Antibody replacements against SKP1-like protein 11

The target is SKP1-like protein 11 from Nicotiana, possibly one domain of it: MSSEKLLTLKTSDGAEFQIEEAVAVRSQLIKNMAEAEGAIHLPNVRSDTMIKVIEYWKKHSEKGISEDELNNFDKNLVKLHHSDLFELVVAANFLADR

Starting antibody Fv (H: marks heavy-chain residues, L: light-chain and no prefix the target's, each chain numbered sequentially): VH: QVQLQESGPGLVEPSGTLSLTCAVSGGSINSKYIWTWVRQTPGTGLEWIGEIYVDQGFLYNPSLKSRVTISVDKSKNQFSLKLSSVIAADTAAYYCARSYLLDRPFEYWGQGTLVTVSS VL: DIQMTQSPSSLSASVGDRVSITCRASQNISDKLNWYQQKPGKAPKLLINAASNLQSGVPSRVSGSGSGTDFTLTISSLQSEDFATYYCQQDYRRPSTFGQGTKVEIK

Computed backbone of the complex, before any changes:
């Protein structure tokens, strides 16, 4: 395991996540906030959405992963009720992940 | 098949720390699942305590937040609950449970262990 | 927190009866409603997830319906092994919350 910097993310419903900075830099908001000390508070992202976002970040940060594997992962990730999909889109817009 | 089994002291003194371990067999503790503690009393019924996202994070019930710690020992294939500063109201049957990361019903439960908080 | 209210708190029934248990959420939870059965001294057992998806090994006389705020568990012809306490649970938002339970007793 790398000894890279870990970021602490706190969600709107009180979850606390630790994630490697290298994985989270896909989010321009997180990248910008990583310069500040302390936990990064995400007032518009709930824990269930954050889990999906983190799994997305980790999967898309893997080296050597095939396009077919990424597509299958992405299809499974967006296999949501429409309300869950809407909240995922809102969280991605807040995190500026695109 | 996956099996979960709670263990730990059944009696805890007030203001002490409740400490339980859930041993997992027939499968591995990993980030594919959510690993959870739930408790049950006749007065409060079933109450979700908190959950851990292996190598990612945790979420605790706000009613217990500062008193709860859930941790994982992957080498022993176990996860644990610590509840600090216990009071009589923390007397309950404690269960560990597993749910799928993206579909969250508790598909597997431990058998439960009774913890009594008494002087 | 999302409050889950079950009705009735208890009921008495005979083998062969049709019974229904209702669960109401304090806000819309889509179909994120699970049903559990619990017998004395045992952990809850998952019966239904996502309001209506019957778990493997659960007899077809058990069914679930509803969405939004109002949900129903139905046992179409009660058997002796169905005398237990039933709980609903929302997994739409954390903290995940349970109904207070419905005890199904032999008449």

All structures and binding outcomes here are predictions, with no affinity measurements behind them.

1. Q: H:Gln56 makes a backbone hydrogen bond with target Gln18, while L:Tyr92 and L:Arg94 only graze the target. What does H:Gln56→Arg + L:Tyr92→Arg + L:Arg94→Lys do? A: It is predicted to strengthen binding and becomes the working design. H:Arg56 keeps the backbone bond and forms a salt bridge with Glu55, despite lying against positive Lys58. L:Arg92 bridges to Asp84 and Glu87, while L:Lys94 stays peripheral. Matching these acidic residues probably helps, though no replacement is isolated.

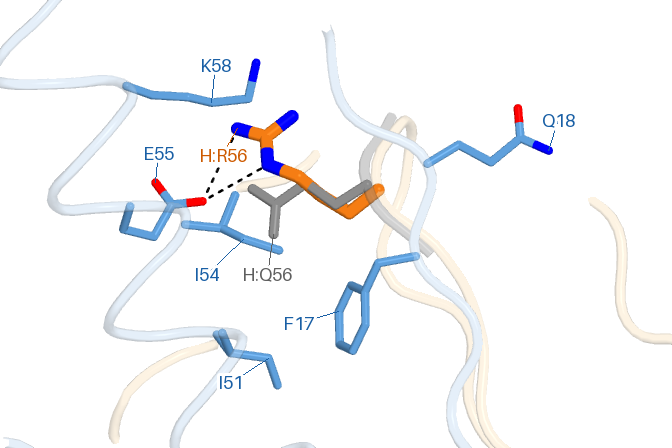
H:Gln56→Arg near Gln18, Glu55 and Lys58, with the old side chain gray, the new orange and target residues blue. Here and below, any dashes link polar atoms that lie close in one sampled model; some don't hold up in repeat predictions, and the text doesn't count them.

2. Q: H:Tyr53 rests on Phe17 and Ile51, and L:Arg93 lies against Arg46 and pairs with Glu87. What follows from H:Tyr53→Arg + L:Arg93→Ile? A: The mutant is far less likely to bind, by the model. It cannot be placed reliably, so its contacts are unknown. Putting charge against a hydrophobic patch is one plausible cause.

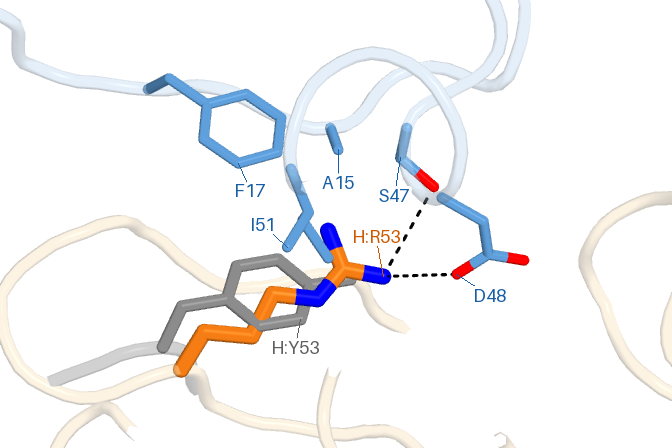
H:Tyr53→Arg near Phe17 and Ile51.

3. Q: H:Tyr53 contacts Phe17 and Ile51, H:Arg56 pairs with Glu55, and H:Leu101 touches Ile51 and Glu55. How does H:Tyr53→Phe + H:Arg56→Thr + H:Leu101→His fare? A: Predicted binding weakens. Phenylalanine and histidine preserve the packing, and histidine hydrogen-bonds to Glu55. Threonine retains only the backbone bond to Gln18, so the missing salt bridge may contribute.

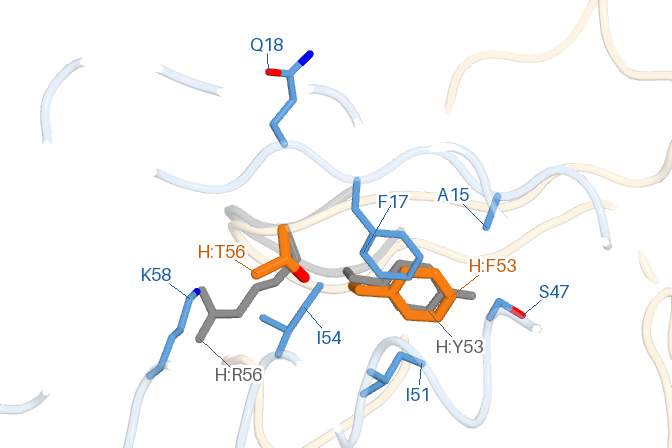
H:Arg56→Thr + H:Tyr53→Phe near Phe17, Gln18 and Ile51.

4. Q: L:Ser30 hydrogen-bonds to Ser83. Does L:Ser30→Ala matter? A: Predicted binding hardly changes, and the working design keeps serine. Alanine lacks the bonding hydroxyl, but L:Arg92 now bonds to Ser83, perhaps compensating.

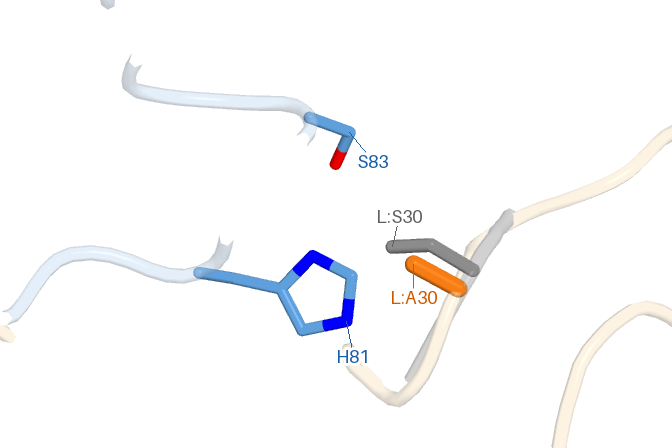
L:Ser30→Ala near His81 and Ser83.

5. Q: H:Asp55 grazes Gln18, H:Phe58 lies against Glu16, and H:Arg104 pairs with Asp48. What about H:Asp55→Asn + H:Phe58→Arg + H:Arg104→His? A: This is predicted to weaken binding greatly. H:Arg58 keeps a backbone bond to Glu16 without the ring's packing, and histidine loses the Asp48 salt bridge. Either loss could be responsible.

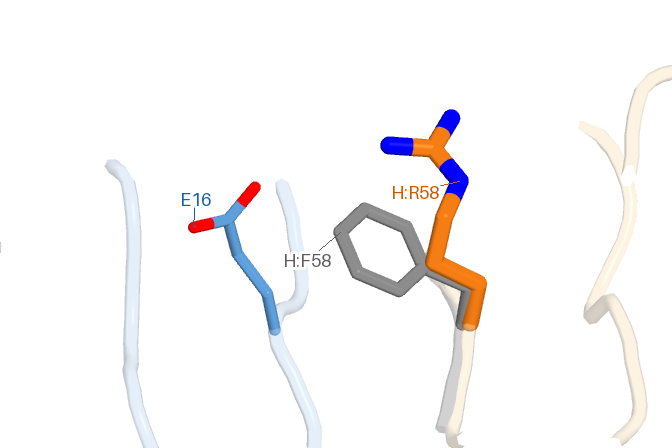
H:Phe58→Arg beside Glu16.

6. Q: With H:Asp55 again skimming Gln18 and H:Arg104 paired with Asp48, what does H:Asp55→Leu + H:Arg104→Pro do? A: By the model, this mutant is less likely to bind. Leucine remains marginal, proline makes no lasting contact, and H:Arg56 switches from Glu55 to Glu20. Removing a positive partner from Asp48 is a likely cost.

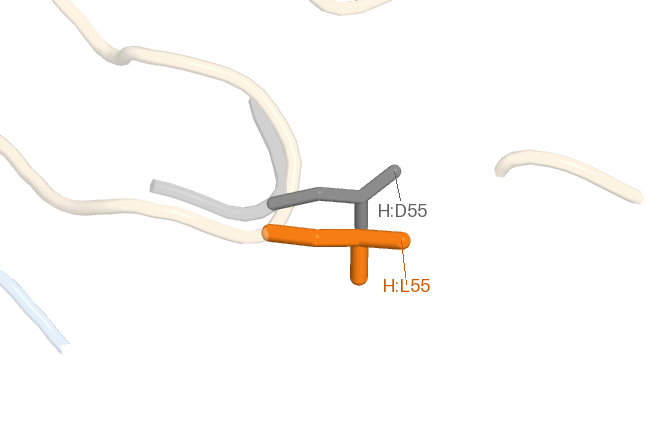
H:Asp55→Leu, with no target residue close enough to draw.

7. Q: Neither H:Lys32 nor H:Pro105 touches the target consistently. What comes of H:Lys32→Gly + H:Pro105→Tyr? A: Predicted binding weakens sharply. Neither new residue engages the target, yet H:Tyr53 leaves Phe17 and bonds to Glu55, H:Arg56 trades Glu55 for Glu20, and L:Lys94 pairs with Asp48. Adding glycine and removing proline may loosen the loops that position the contact residues.

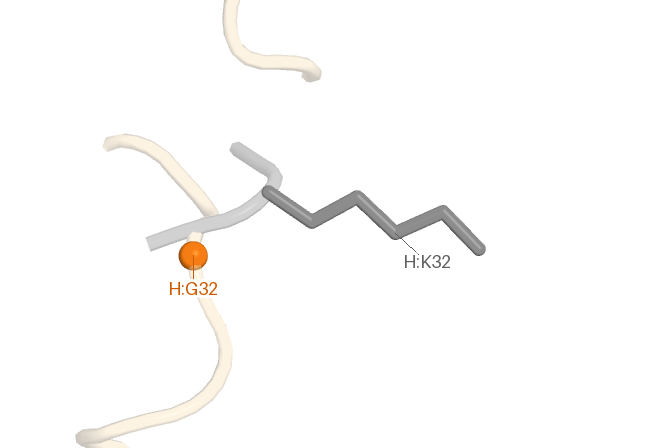
H:Lys32→Gly, with no target residue close enough to draw.

8. Q: H:Tyr53 covers Phe17 and Ile51, L:Ser30 bonds to Ser83, and L:Arg92 bridges Asp84 and Glu87. How does H:Tyr53→Phe + L:Ser30→Ala + L:Arg92→Val compare? A: It is much less likely to bind, by the model. Phenylalanine keeps the packing, alanine loses contact, and valine forms neither salt bridge. Since the alanine alone is neutral, suspicion falls on the lost bridges, although tyrosine's hydroxyl may also matter.

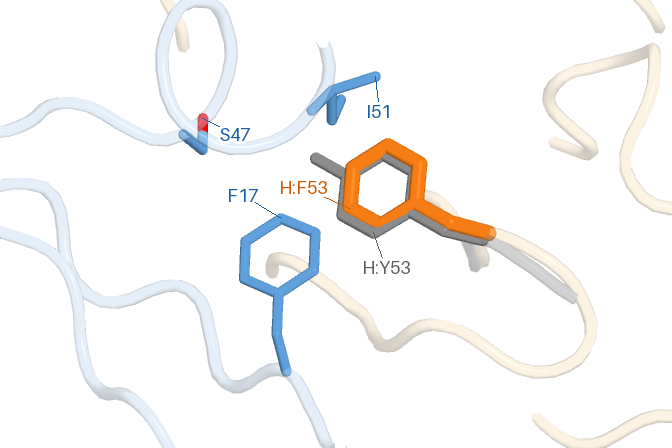
H:Tyr53→Phe near Phe17, Ser47 and Ile51.

9. Q: H:Arg56 pairs with Glu55 beside Lys58, and L:Asp31 touches His81. What is the effect of H:Arg56→Tyr + L:Asp31→Ala? A: Predicted binding stays about level, and neither replacement is kept. Alanine loses His81, while tyrosine retains the Gln18 backbone bond, lies against Phe17 and Ile54, and hydrogen-bonds to Glu55. These contacts may substitute for the salt bridge.

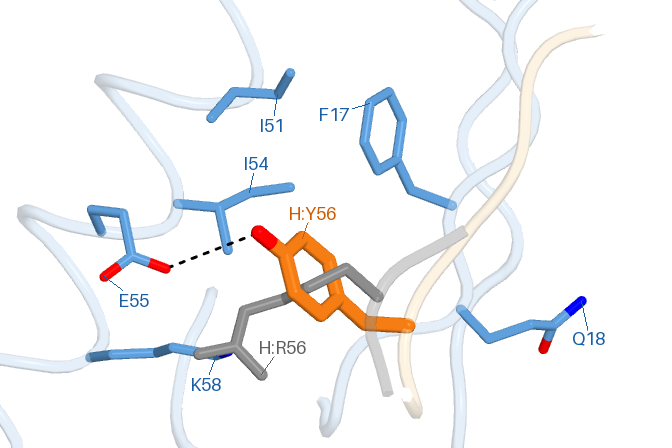
H:Arg56→Tyr near Phe17, Ile54 and Glu55.

10. Q: H:Arg56 bridges to Glu55, and H:Phe58 rests on Glu16. What happens with H:Arg56→Phe + H:Phe58→Lys? A: The pair is predicted to weaken binding severely. Both backbone bonds survive, H:Phe56 meets Phe17 and Ile54, and H:Lys58 forms a salt bridge with Glu16. These gains apparently cannot offset losing the Glu55 pairing and the ring against Glu16.

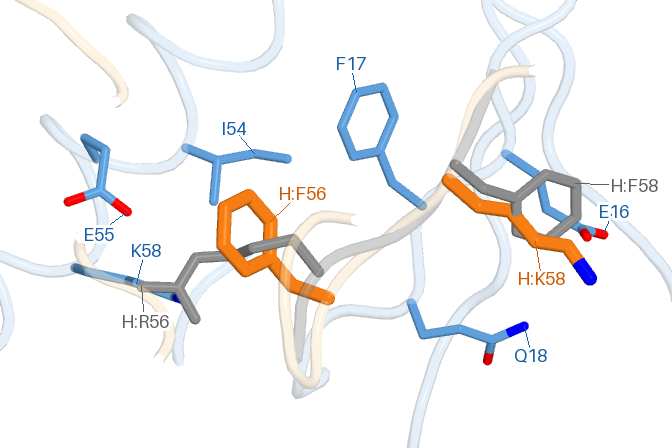
H:Arg56→Phe + H:Phe58→Lys near Glu16, Phe17 and Glu55.

11. Q: H:Arg56 engages Glu55, and H:Leu102 leans on Lys52. Where does H:Arg56→Val + H:Leu102→Lys lead? A: Binding becomes less likely, by the model. Valine touches Phe17 but cannot form the salt bridge, lysine only brushes Asn76 and Lys79, and H:Leu101 loses Glu55. Reduced contact with the helix carrying Lys52 and Glu55 is a plausible reason.

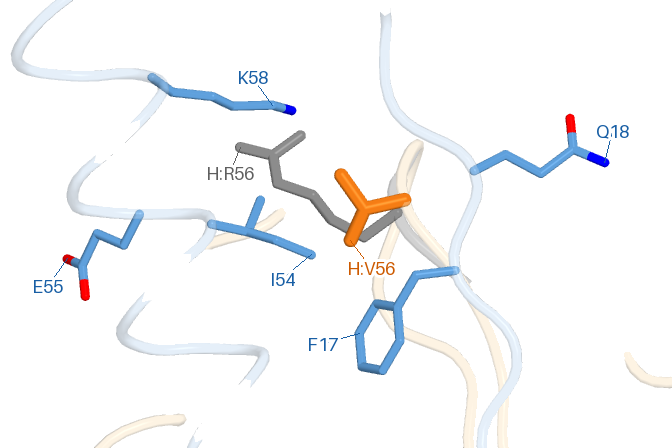
H:Arg56→Val near Phe17, Gln18 and Glu55.

12. Q: H:Ile34 grazes Ile51, H:Tyr53 sits on Phe17 and Ile51, and H:Arg56 holds Gln18 and Glu55. What about H:Ile34→Val + H:Tyr53→Leu + H:Arg56→Asn? A: Predicted binding is far weaker. No reliable arrangement emerges, so contacts cannot explain the result, though losing both an aromatic ring and a positive charge could.

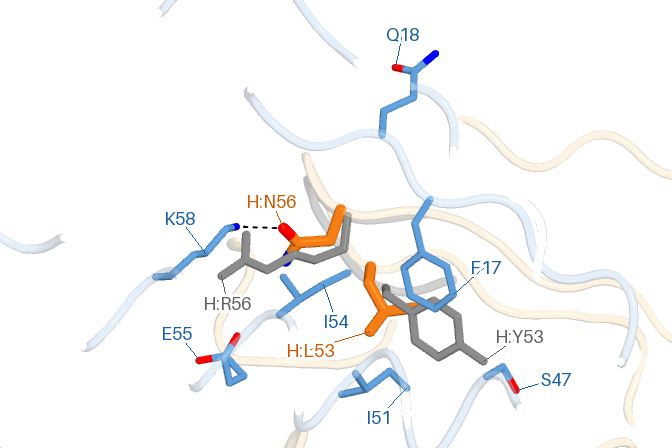
H:Arg56→Asn + H:Tyr53→Leu near Phe17, Ile51 and Glu55.

13. Q: H:Phe58 contacts Glu16, H:Leu101 touches Ile51 and Glu55, and L:Arg92 pairs with Asp84 and Glu87. How does H:Phe58→Lys + H:Leu101→Met + L:Arg92→Tyr fare? A: It is predicted to weaken binding. Methionine preserves leucine's contacts, lysine keeps only the backbone bond, and tyrosine merely skims Arg46. The lost ring packing and salt bridges are the likelier causes.

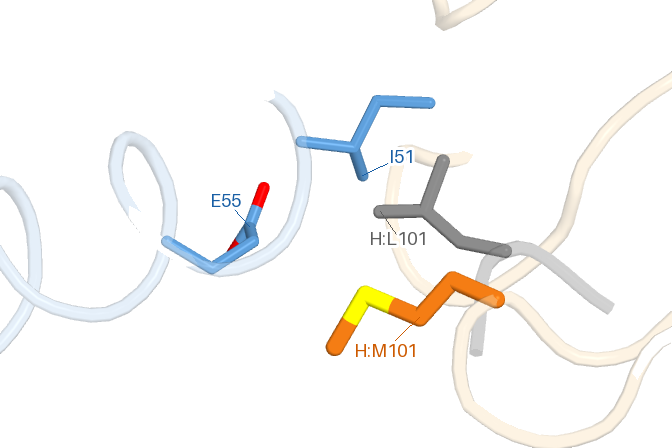
H:Leu101→Met near Ile51 and Glu55.

14. Q: H:Leu59 lies over Gly14 and Ala15. What does H:Leu59→Val change? A: The mutant is about as likely to bind, by the model, and is not kept. Valine retains only Ala15. Elsewhere, H:Arg56 and H:Leu102 gain packing while L:Arg93 loses Arg46 and Glu87, so the shifts may balance.

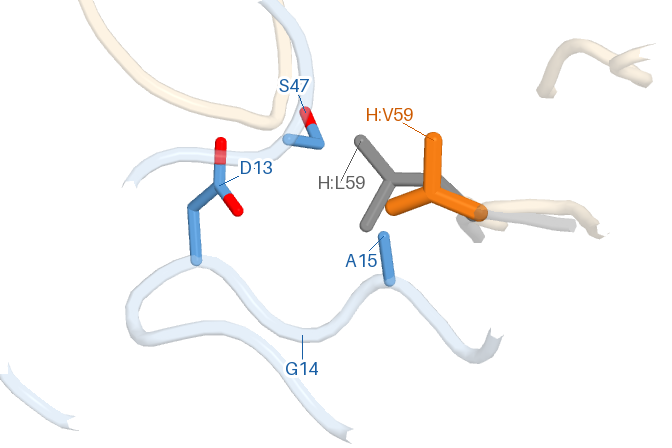
H:Leu59→Val near Gly14 and Ala15.

15. Q: H:Ile34 scarcely reaches Ile51. What follows from H:Ile34→Arg? A: This replacement is predicted to strengthen binding and joins the working design. Arginine forms a salt bridge with Asp48. Its length and charge probably turn a nearly idle position into a useful contact.

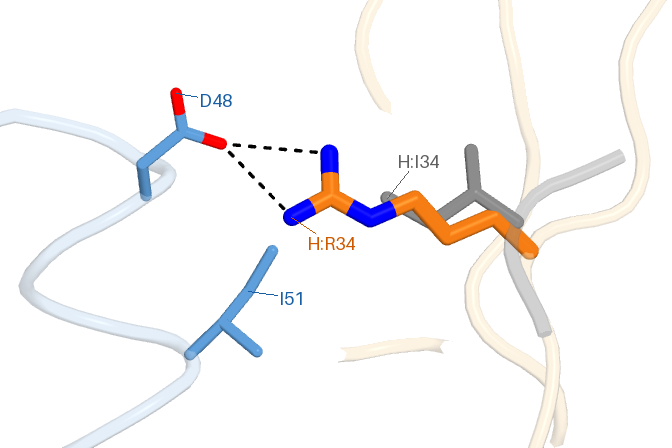
H:Ile34→Arg near Asp48 and Ile51.

16. Q: L:Ser30 now only brushes His81 and Ser83. How does L:Ser30→Gly compare? A: Predicted binding is essentially unchanged, and serine stays. Glycine makes no lasting contact, which, together with the alanine result, suggests this side chain contributes little.

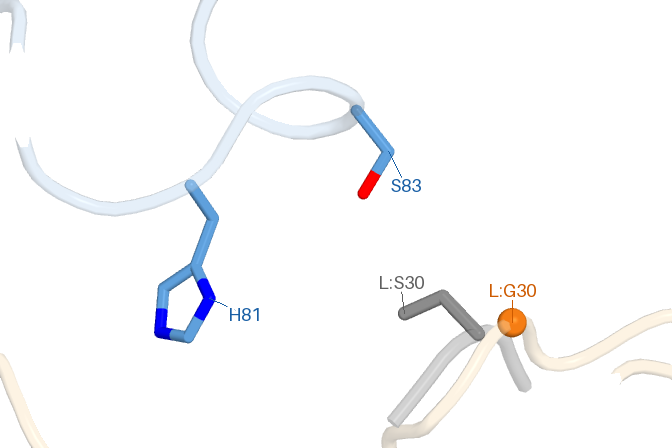
L:Ser30→Gly near His81 and Ser83.

17. Q: H:Trp35 has no consistent target contact, while L:Arg93 pairs with Glu87 and lies against Arg46. What does H:Trp35→Leu + L:Arg93→His do? A: The mutant is more likely to bind, by the model, and becomes the working design. Neither new residue holds the target. L:Arg92 gives up Asp84 but gains packing and a backbone hydrogen bond with Arg46, and H:Leu102 reaches Glu55. Less repulsion near Arg46 may help, as may an indirect effect of H:Leu35.

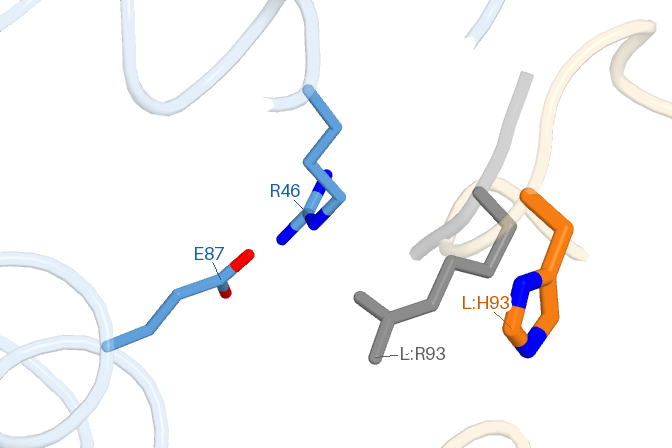
L:Arg93→His near Arg46 and Glu87.

18. Q: H:Tyr53 contacts Phe17 and Ile51, and H:Phe58 contacts Glu16. What comes of H:Tyr53→Trp + H:Phe58→Trp? A: Together they are predicted to weaken binding. Both keep their contacts, and H:Trp53 adds Ala15 and Ser47. However, H:Leu101 loses Glu55, H:Leu102 loses Lys52, and H:Glu51 approaches the similarly charged Asp48. The larger rings may disturb the surrounding fit.

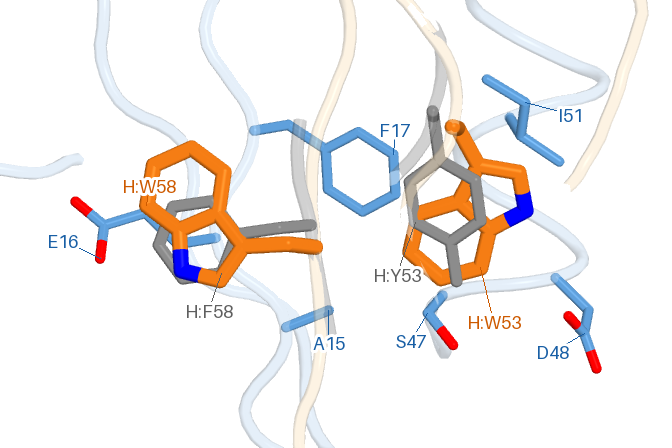
H:Tyr53→Trp + H:Phe58→Trp near Glu16, Phe17 and Ile51.

The best design comes from mutant 17 and is far more likely to bind than the start, by the model. It carries H:Ile34→Arg + H:Trp35→Leu + H:Gln56→Arg + L:Tyr92→Arg + L:Arg93→His + L:Arg94→Lys.

Final sequence: VH: QVQLQESGPGLVEPSGTLSLTCAVSGGSINSKYRLTWVRQTPGTGLEWIGEIYVDRGFLYNPSLKSRVTISVDKSKNQFSLKLSSVIAADTAAYYCARSYLLDRPFEYWGQGTLVTVSS VL: DIQMTQSPSSLSASVGDRVSITCRASQNISDKLNWYQQKPGKAPKLLINAASNLQSGVPSRVSGSGSGTDFTLTISSLQSEDFATYYCQQDRHKPSTFGQGTKVEIK

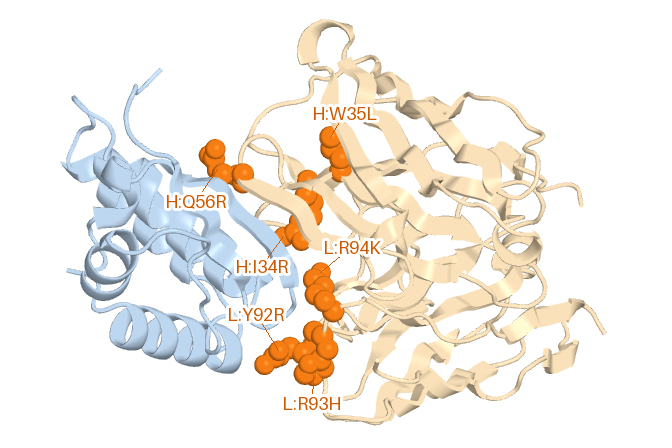
The final complex, with the target pale blue, the binder pale orange and side chains that differ from the start as orange spheres.

For this target, the predictions favor long, positive side chains facing its acidic helices: H:Arg34 at Asp48, H:Arg56 at Glu55, L:Arg92 at Glu87 and the unvaried L:Lys32 at Asp84. Only the benefit of H:Arg34 is shown in isolation, and tyrosine, which also bonds to Glu55, appears acceptable at H:56. They also favor moderately sized aromatic rings, with H:Tyr53 on Phe17 and Ile51 and H:Phe58 on Glu16. Backbone bonds from H:56 and H:58 hold the target's strand, while nonpolar H:Leu101 and H:Leu102 cover Ile51, Lys52 and Glu55. Smaller residues are tolerated at L:30 and H:59.

Judging from combined replacements, the predictions disfavor positive charge or tryptophan at H:53 and H:58, small side chains at H:56, and removing arginine from L:92 or H:104. They also suggest caution in crowding positive charge around Arg46, or in changing H:Lys32 and H:Pro105, which may shape the loops without touching the target.